# Redesigning a minibinder against the bacterial arsenical resistance operon repressor

Target, the arsenical resistance operon repressor: MNRDLVKTAKIFKAFSVAIRLEILDLLKNGEECACVLLEKLDLTQSGLSYHMKILIESGIVTAREEGKWVYYTISEQGRQKIIQMFLSSTARN

Starting binder, 72 residues: QFTDEDIDRLERAFERIKNSDSPADERARSSIFKQFVRAFRQSTDPAVKRQAREAIERYADPSFSSSPRFLQ

The predicted pose of the binder on its target:
Amino acid sequence: MNRDLVKTAKIFKAFSVAIRLEILDLLKNGEECACVLLEKLDLTQSGLSYHMKILIESGIVTAREEGKWVYYTISEQGRQKIIQMFLSSTARN
Amino acid sequence: QFTDEDIDRLERAFERIKNSDSPADERARSSIFKQFVRAFRQSTDPAVKRQAREAIERYADPSFSSSPRFLQ
Repeated sequence: MNRDLVKTAKIFKAFSVAIRLEILDLLKNGEECACVLLEKLDLTQSGLSYHMKILIESGIVTAREEGKWVYYTISEQGRQKIIQMFLSSTARN
Repeated sequence: QFTDEDIDRLERAFERIKNSDSPADERARSSIFKQFVRAFRQSTDPAVKRQAREAIERYADPSFSSSPRFLQ
């Protein structure tokens, strides 16, 4: 099995669940506090943590901590990397 | 809208179930937590906003805040 394909599939899997796309939609306008995201979503605290871990591992989201507060942002660097992965994966000869 | 007494009641309700492992109590804690967030965002009373902010900081679930290991 090609390990690059397995790694790529795992990254694309981050986008395969509607609730994670909803999270990204809420982040389109910039950085947002975890507590505010939670208030807008039908998730428990642990449920949001689970999904954010997946998004962060994919590179599409970064987090920063300020005291006990967590803030999330769509990573432009991560976004560009994933776009290039998609283009490479679907390139025609 | 939210008063100091409302925040106190919500804190007491959270404390009664803070150590429960049940899924129903996890949902209840999250529902109460969202009310702290609403109070912080929507109240015009600075004292209520401060109290709500303190409740958010006190009652955030450890799994909710990203651990440094997870982010690294």

Every structure and outcome described here is a computational prediction, and none comes from an assay.

## Round 1: F33I + S66G

F33, on the binder's second helix, packs against target L38 and Q45, while binder loop residue S66 grazes target E65 and V70. With F33I + S66G in place, the model suggests better binding, and this becomes the current lead.

I33 keeps the phenylalanine's partners, and G66 makes no lasting contact. Binder V37 and I56 now reach target V36 and C35, respectively, though binder S63 loses its backbone hydrogen bond to target S49. A smaller hydrophobe may let the helix settle closer, but the glycine could equally be responsible.

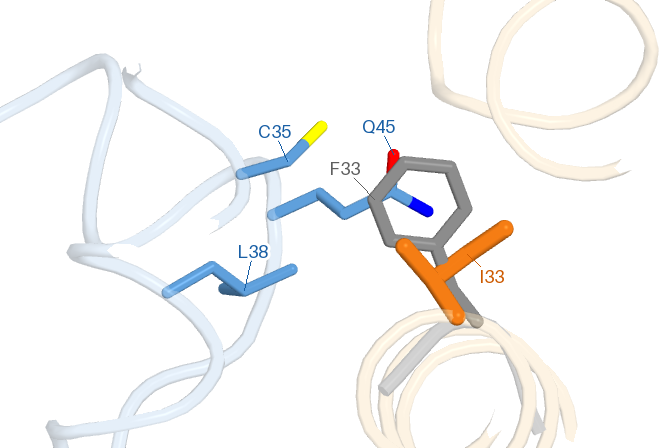
F33I beside target C35, L38 and Q45, with the old side chain gray, the new one orange and target residues blue. In every panel, a dashed line is a polar contact in that particular model; the description keeps to bonds found in a majority of the models.

## Round 2: S30N

S30, on the same binder helix, rests on target T44 and hydrogen-bonds to the backbone of Q45. The binder bearing S30N is predicted to stick far less well than the current lead.

Asparagine makes the same contacts, but its neighbors suffer: binder E26 loses its hydrogen bond to target S46, and binder I33 comes off target L38. This close to the target backbone, there is probably room only for a very small side chain. Serine stays.

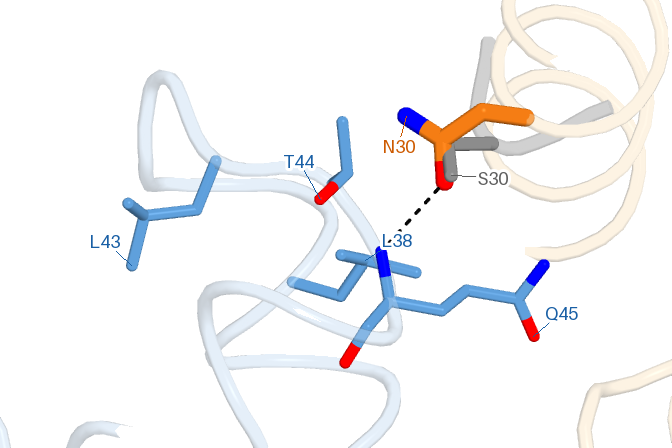
S30N beside target L38, L43, T44 and Q45.

## Round 3: R41D

Farther along that helix, binder R41 packs on target V36 and forms a salt bridge with E39, despite the positive K40 nearby. If R41D is applied, predicted binding goes down.

The aspartate finds no stable partner, and the pose shifts. It is short and carries the same charge as E39, so the likely cost is both reach and charge complementarity. We keep the arginine.

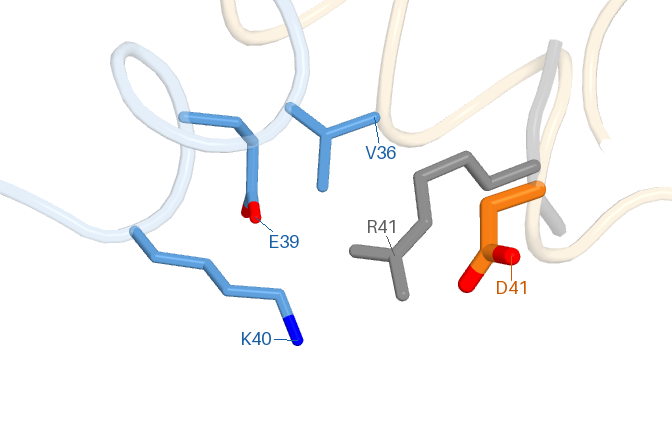
R41D beside target V36, E39 and K40.

## Round 4: R29T + R38Q

Both arginines sit on the binder's second helix, R29 brushing target Q45 and R38 lying against target E39 in a salt bridge. For R29T + R38Q, computed binding worsens sharply, and the pair is dropped.

The variant cannot be placed reliably on the target, so there are no new contacts to read. Losing the salt bridge is one suspect, but threonine is also a poorer helix former than arginine, and we cannot separate the two.

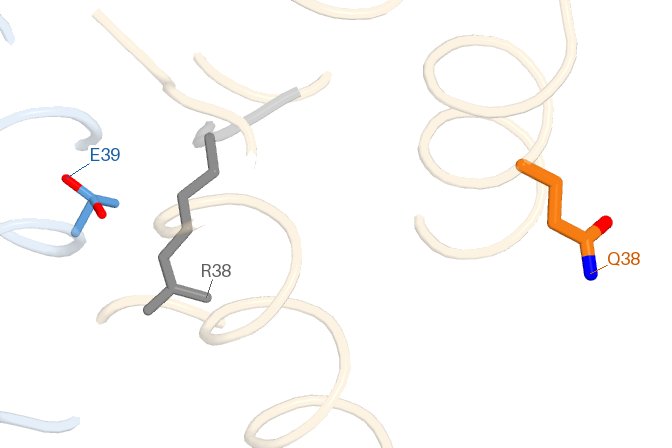
R38Q near target E39, with the variant laid onto the earlier design's pose.

## Round 5: F64I

F64, in the loop after the binder's third helix, sits on target A34, C35, L38 and Q45. Introducing F64I raises the predicted affinity, and the variant becomes the current lead.

I64 keeps A34, C35 and Q45 but lets go of L38, and the packing that binder V37 and I56 gained in round 1 disappears. Meanwhile, binder G66 forms a backbone-to-backbone hydrogen bond with target K68. A more compact hydrophobe may serve this patch while letting the loop lie better against the target.

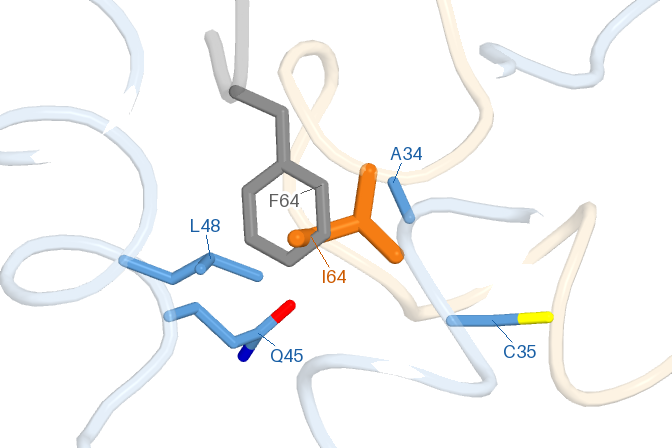
F64I beside target A34, C35, Q45 and L48, with the old binder laid onto the new pose.

## Round 6: A47E

A47, on the binder's third helix, has no regular contact with the target. With A47E in place, the modelled binding is about the same.

The glutamate finds no partner either, as one would expect away from the interface. The current lead is unchanged.

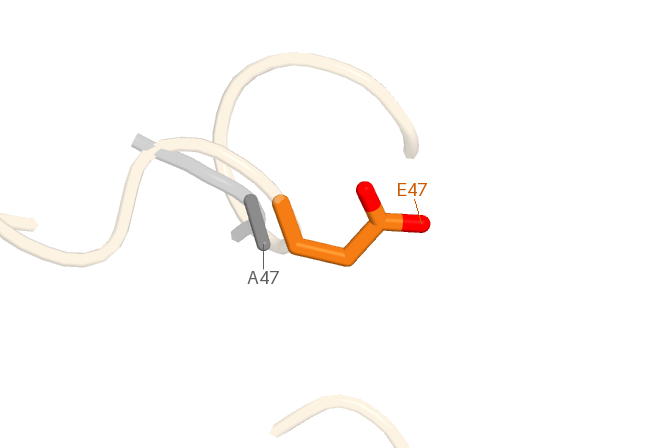
A47E, with no target residue close enough to be drawn.

## Round 7: R53F + S63Q

R53, on the binder's third helix, packs on target W69, and binder loop residue S63 skims target A34, Q45, S49, V70 and Y72. The binder bearing R53F + S63Q is expected to hold on less well than the current lead.

F53 still meets W69 and Q63 remains peripheral, but the pose moves. Binder S65 picks up target K68, and binder S67 picks up target W69 and Y71. In exchange, the hydrogen bonds from binder E57 to target W69 and binder G66 to target K68 break, and binder I64 leaves target A34. The new contacts apparently do not repay those losses. Either change could drive the shift, and neither is kept.

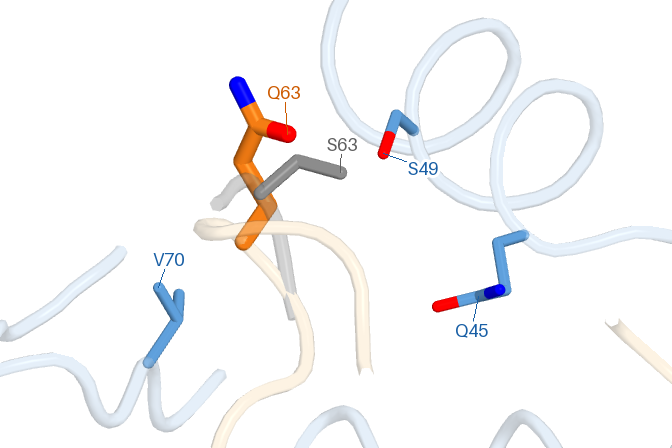
S63Q beside target Q45, S49 and V70.

## Round 8: R38Q + F70Y

Binder R38 is salt-bridged to target E39, while F70, in the binder's tail, has no settled contact in the current lead. Apply R38Q + F70Y and predicted binding falls.

Q38 still packs on E39 and hydrogen-bonds to it, and Y70 gains a hydrogen bond to target Y72. R38Q has now appeared in two weaker variants, which suggests, without isolating it, that a neutral hydrogen bond is a poor substitute for the charge pair. Both changes are discarded.

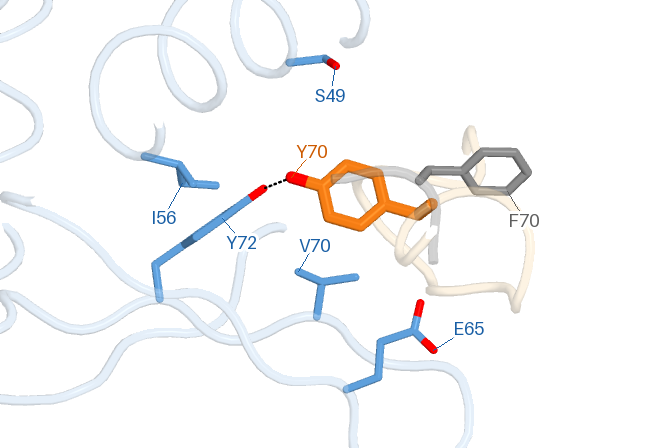
F70Y beside target S49, I56, E65, V70 and Y72.

## Round 9: E57R + I64F

E57, on the binder's third helix, packs against target K68 and W69 and hydrogen-bonds to the latter. Binder I64 covers target A34, C35 and Q45. For E57R + I64F, the prediction is much weaker binding, so the current lead stands.

R57 loses W69 and puts a positive charge beside K68. F64 spreads onto target L38 and L48 as well, yet round 5 already favored isoleucine over this ring. Undoing that change probably explains part of the drop, with charge repulsion plausibly adding to it.

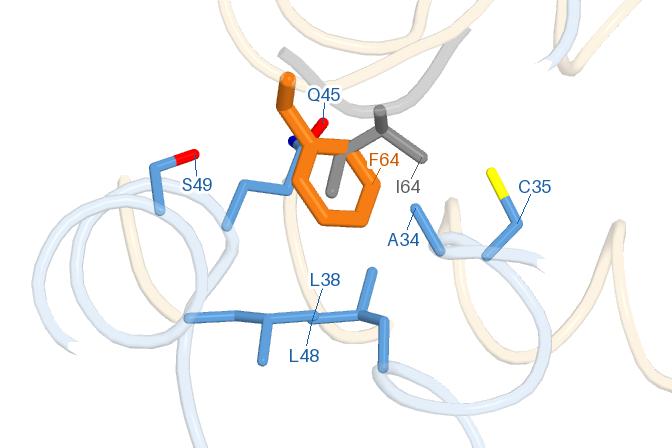
I64F beside target A34, C35, L38, Q45, L48 and S49.

## Round 10: G66Q

Binder G66 meets target K68 through a hydrogen bond between their backbones. Introducing G66Q leaves the computed affinity roughly where it was.

Glutamine keeps that bond, which needs no particular side chain, so glycine's flexibility seems inessential here. With nothing gained, G66 stays.

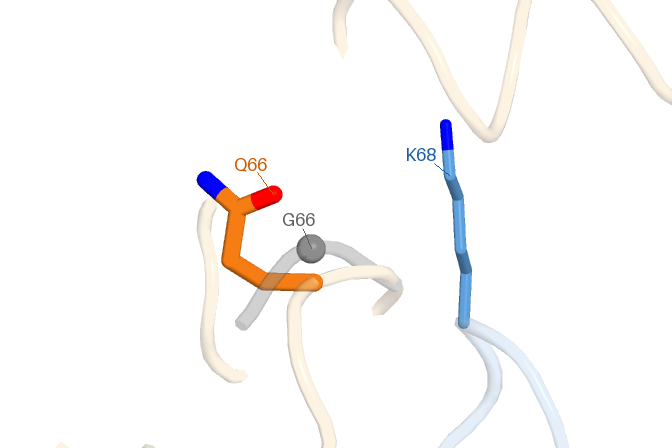
G66Q beside target K68.

## Round 11: I56W

I56, on the binder's third helix, leans on target W69. With I56W in place, the binder is predicted to bind less well.

The tryptophan packs on target C35 and W69 and hydrogen-bonds to the backbone of K68. However, binder I64 slides from target A34 and C35 toward L48 and S49, and binder R38 no longer packs on target E39. The large ring seems to buy its contacts by displacing its neighbors, and the isoleucine remains.

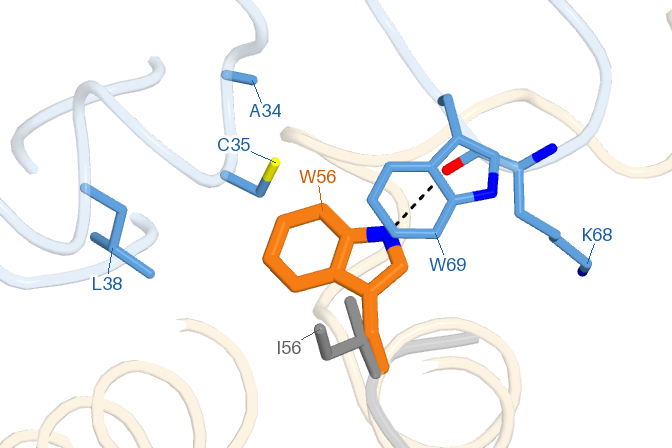
I56W beside target A34, C35, L38, K68 and W69.

## Round 12: S63G + S65I

Both binder loop serines touch only lightly, S63 around target A34, Q45, S49, V70 and Y72, and S65 at target K68 and W69. The binder bearing S63G + S65I is predicted to stick better and becomes the current lead.

G63 stays marginal, while I65 packs properly on K68 and W69. Binder F40 now packs on W69 too, binder S67 hydrogen-bonds to target E65, and binder F70 reaches target M52. Binder R53 eases off W69, and binder I64 leaves target A34. Isoleucine plausibly suits the indole and the lysine's aliphatic stem, though a more flexible loop could also contribute.

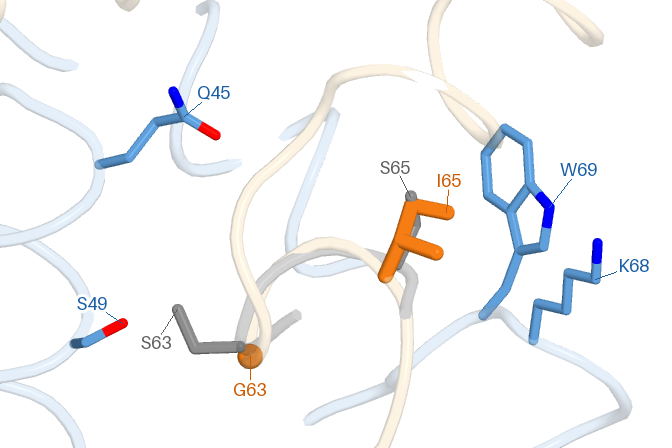
S63G + S65I beside target Q45, S49, K68 and W69.

## Round 13: R53Q + F70Y

Binder R53 now only brushes target W69, and binder F70 lies along the target helix bearing S49, M52, K53 and I56. If R53Q + F70Y is applied, predicted binding stays about flat.

Q53 is just as peripheral. Y70 keeps most of the ring's packing, trading S49 for a hydrogen bond to target Y72. This apparent tolerance of tyrosine points further toward R38Q as the problem in round 8, although the lead has changed since then. Neither change is adopted.

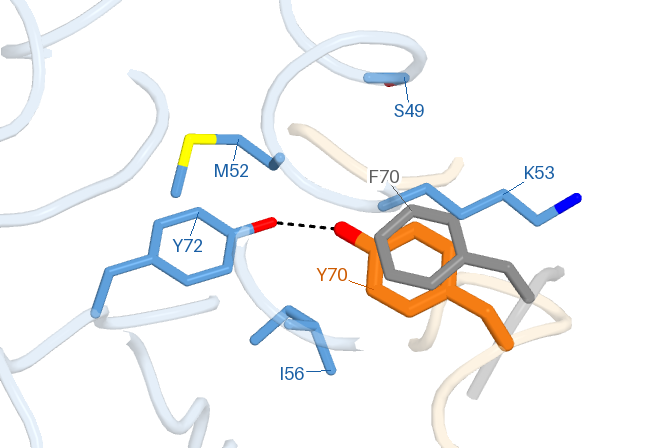
F70Y beside target S49, M52, K53, I56 and Y72.

## Round 14: E26G + E57H

E26, on the binder's second helix, packs on target T44 and hydrogen-bonds to S46. Binder E57 packs on target K68 and W69, with its hydrogen bond to W69. For E26G + E57H, modelled binding worsens.

G26 makes no lasting contact, and glycine may also loosen the helix. H57 keeps the packing without the hydrogen bond, and binder I65 comes away from K68 and W69, though binder R53 returns to W69. Either loss could explain the result, and both glutamates stay.

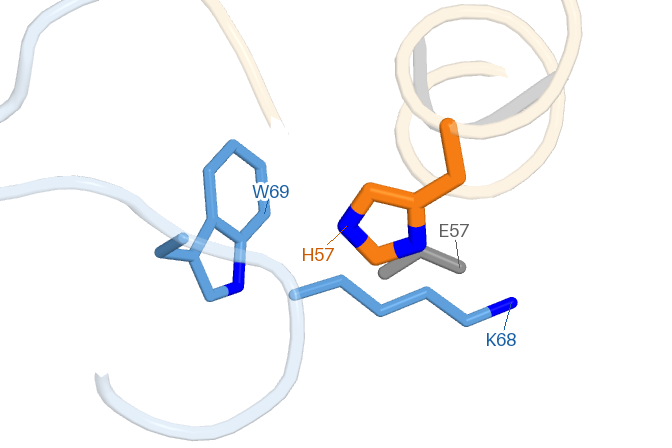
E57H beside target K68 and W69.

## Round 15: I33N + F40V

On the binder's second helix, I33 packs against target L38 and Q45, and F40 against target W69. Introducing I33N + F40V greatly lowers the predicted affinity, and the pair is set aside.

No dependable pose emerges. A polar amide facing L38 and a valine probably too short for W69 could weaken two hydrophobic contacts at once, or disturb the binder's own fold. We cannot apportion the damage.

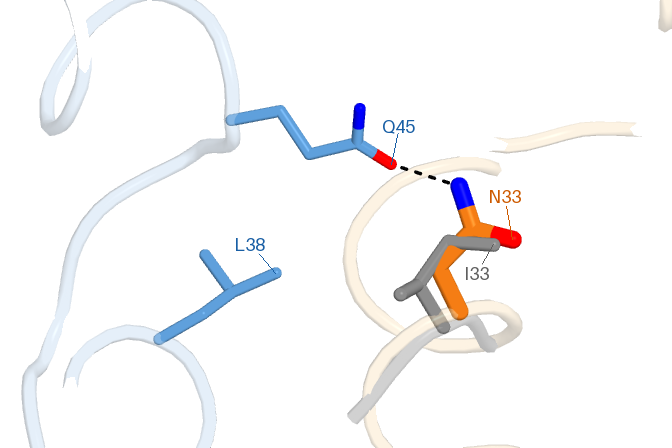
I33N near target L38 and Q45.

## Round 16: G63N

Binder G63 lies lightly against target A34, S49, V70 and Y72. With G63N in place, the model suggests much the same binding, and the current lead is retained.

N63 only grazes S49, while binder I64 gains target L48 and binder P68 gains target V70. Glycine is apparently not required, which hints that S65I mattered more in round 12, though it was never tested alone.

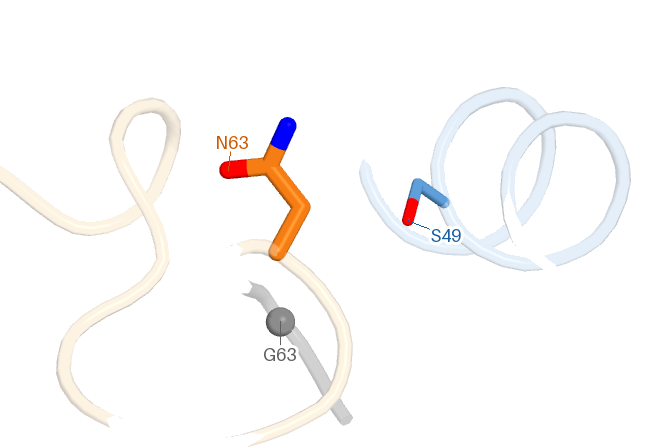
G63N beside target S49.

## Round 17: I64S + L71M

Binder I64 packs on target C35, L38 and Q45, and L71, in the binder's tail, rests on target I56. The binder bearing I64S + L71M is predicted to stick far less well than the current lead, so neither change is kept.

S64 packs on and hydrogen-bonds to Q45 but abandons C35 and L38, and M71 finds no stable contact. Binder I65 picks up C35, but the gains made by binder F40, S67 and F70 in round 12 are lost. Uncovering the hydrophobic patch is a likely cause, though the methionine may share the blame.

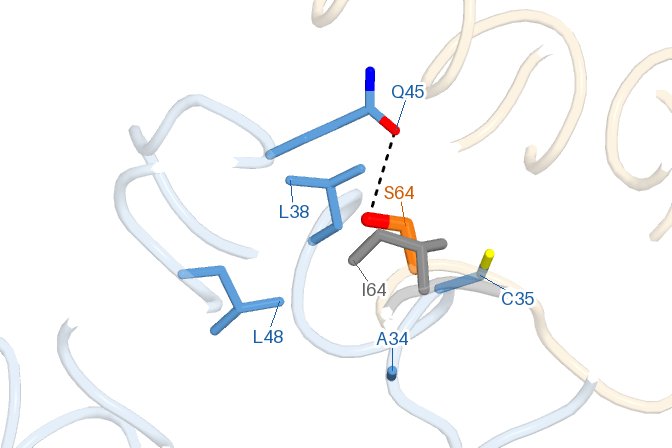
I64S beside target A34, C35, L38, Q45 and L48.

## The final design

The best design overall comes from round 12 and carries F33I + S63G + F64I + S65I + S66G. It is predicted to bind far better than the starting binder, with a confidently modelled interface.

Final binder: QFTDEDIDRLERAFERIKNSDSPADERARSSIIKQFVRAFRQSTDPAVKRQAREAIERYADPGIIGSPRFLQ

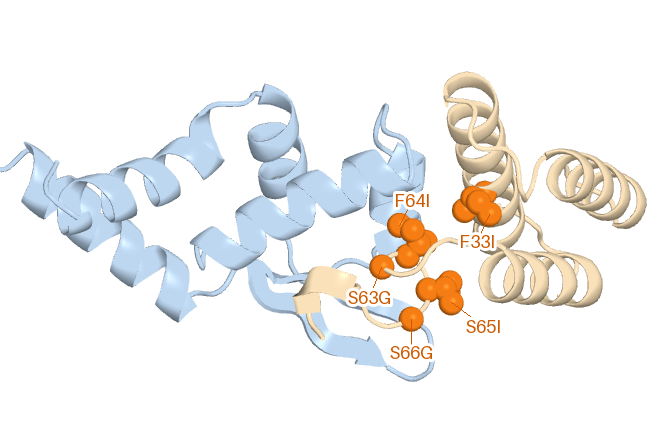
The whole final complex, with the target pale blue, the binder pale orange and side chains that differ from the start as orange spheres.

## What this target wants from a binder

The predictions favor compact hydrophobes over target C35, L38 and Q45, supplied by binder I33, V37 and I64. Isoleucine beats phenylalanine at 64, and variants with polar residues at 33 or 64 fare much worse, though always alongside another change. Target W69 is best surrounded by binder F40, I56 and I65, and the binder's tail adds an aromatic at 70 and a leucine at 71 against the target helix bearing M52 and I56.

Around these patches, the models favor arginines at binder 38 and 41 for target E39, and glutamate at binder 57 beside target K68 and W69. Near target T44 to S46, they favor a small serine at binder 30 and glutamate at 26. Binder K34 and D61 add hydrogen bonds but were never varied, while positions 47, 63 and 66 each tolerate a polar replacement.

The predictions argue against extra bulk at binder 30 or 56, an acid facing target E39 and, less certainly, a base facing target K68. They give little reward to a side chain that gains contacts by pushing its neighbors out of theirs.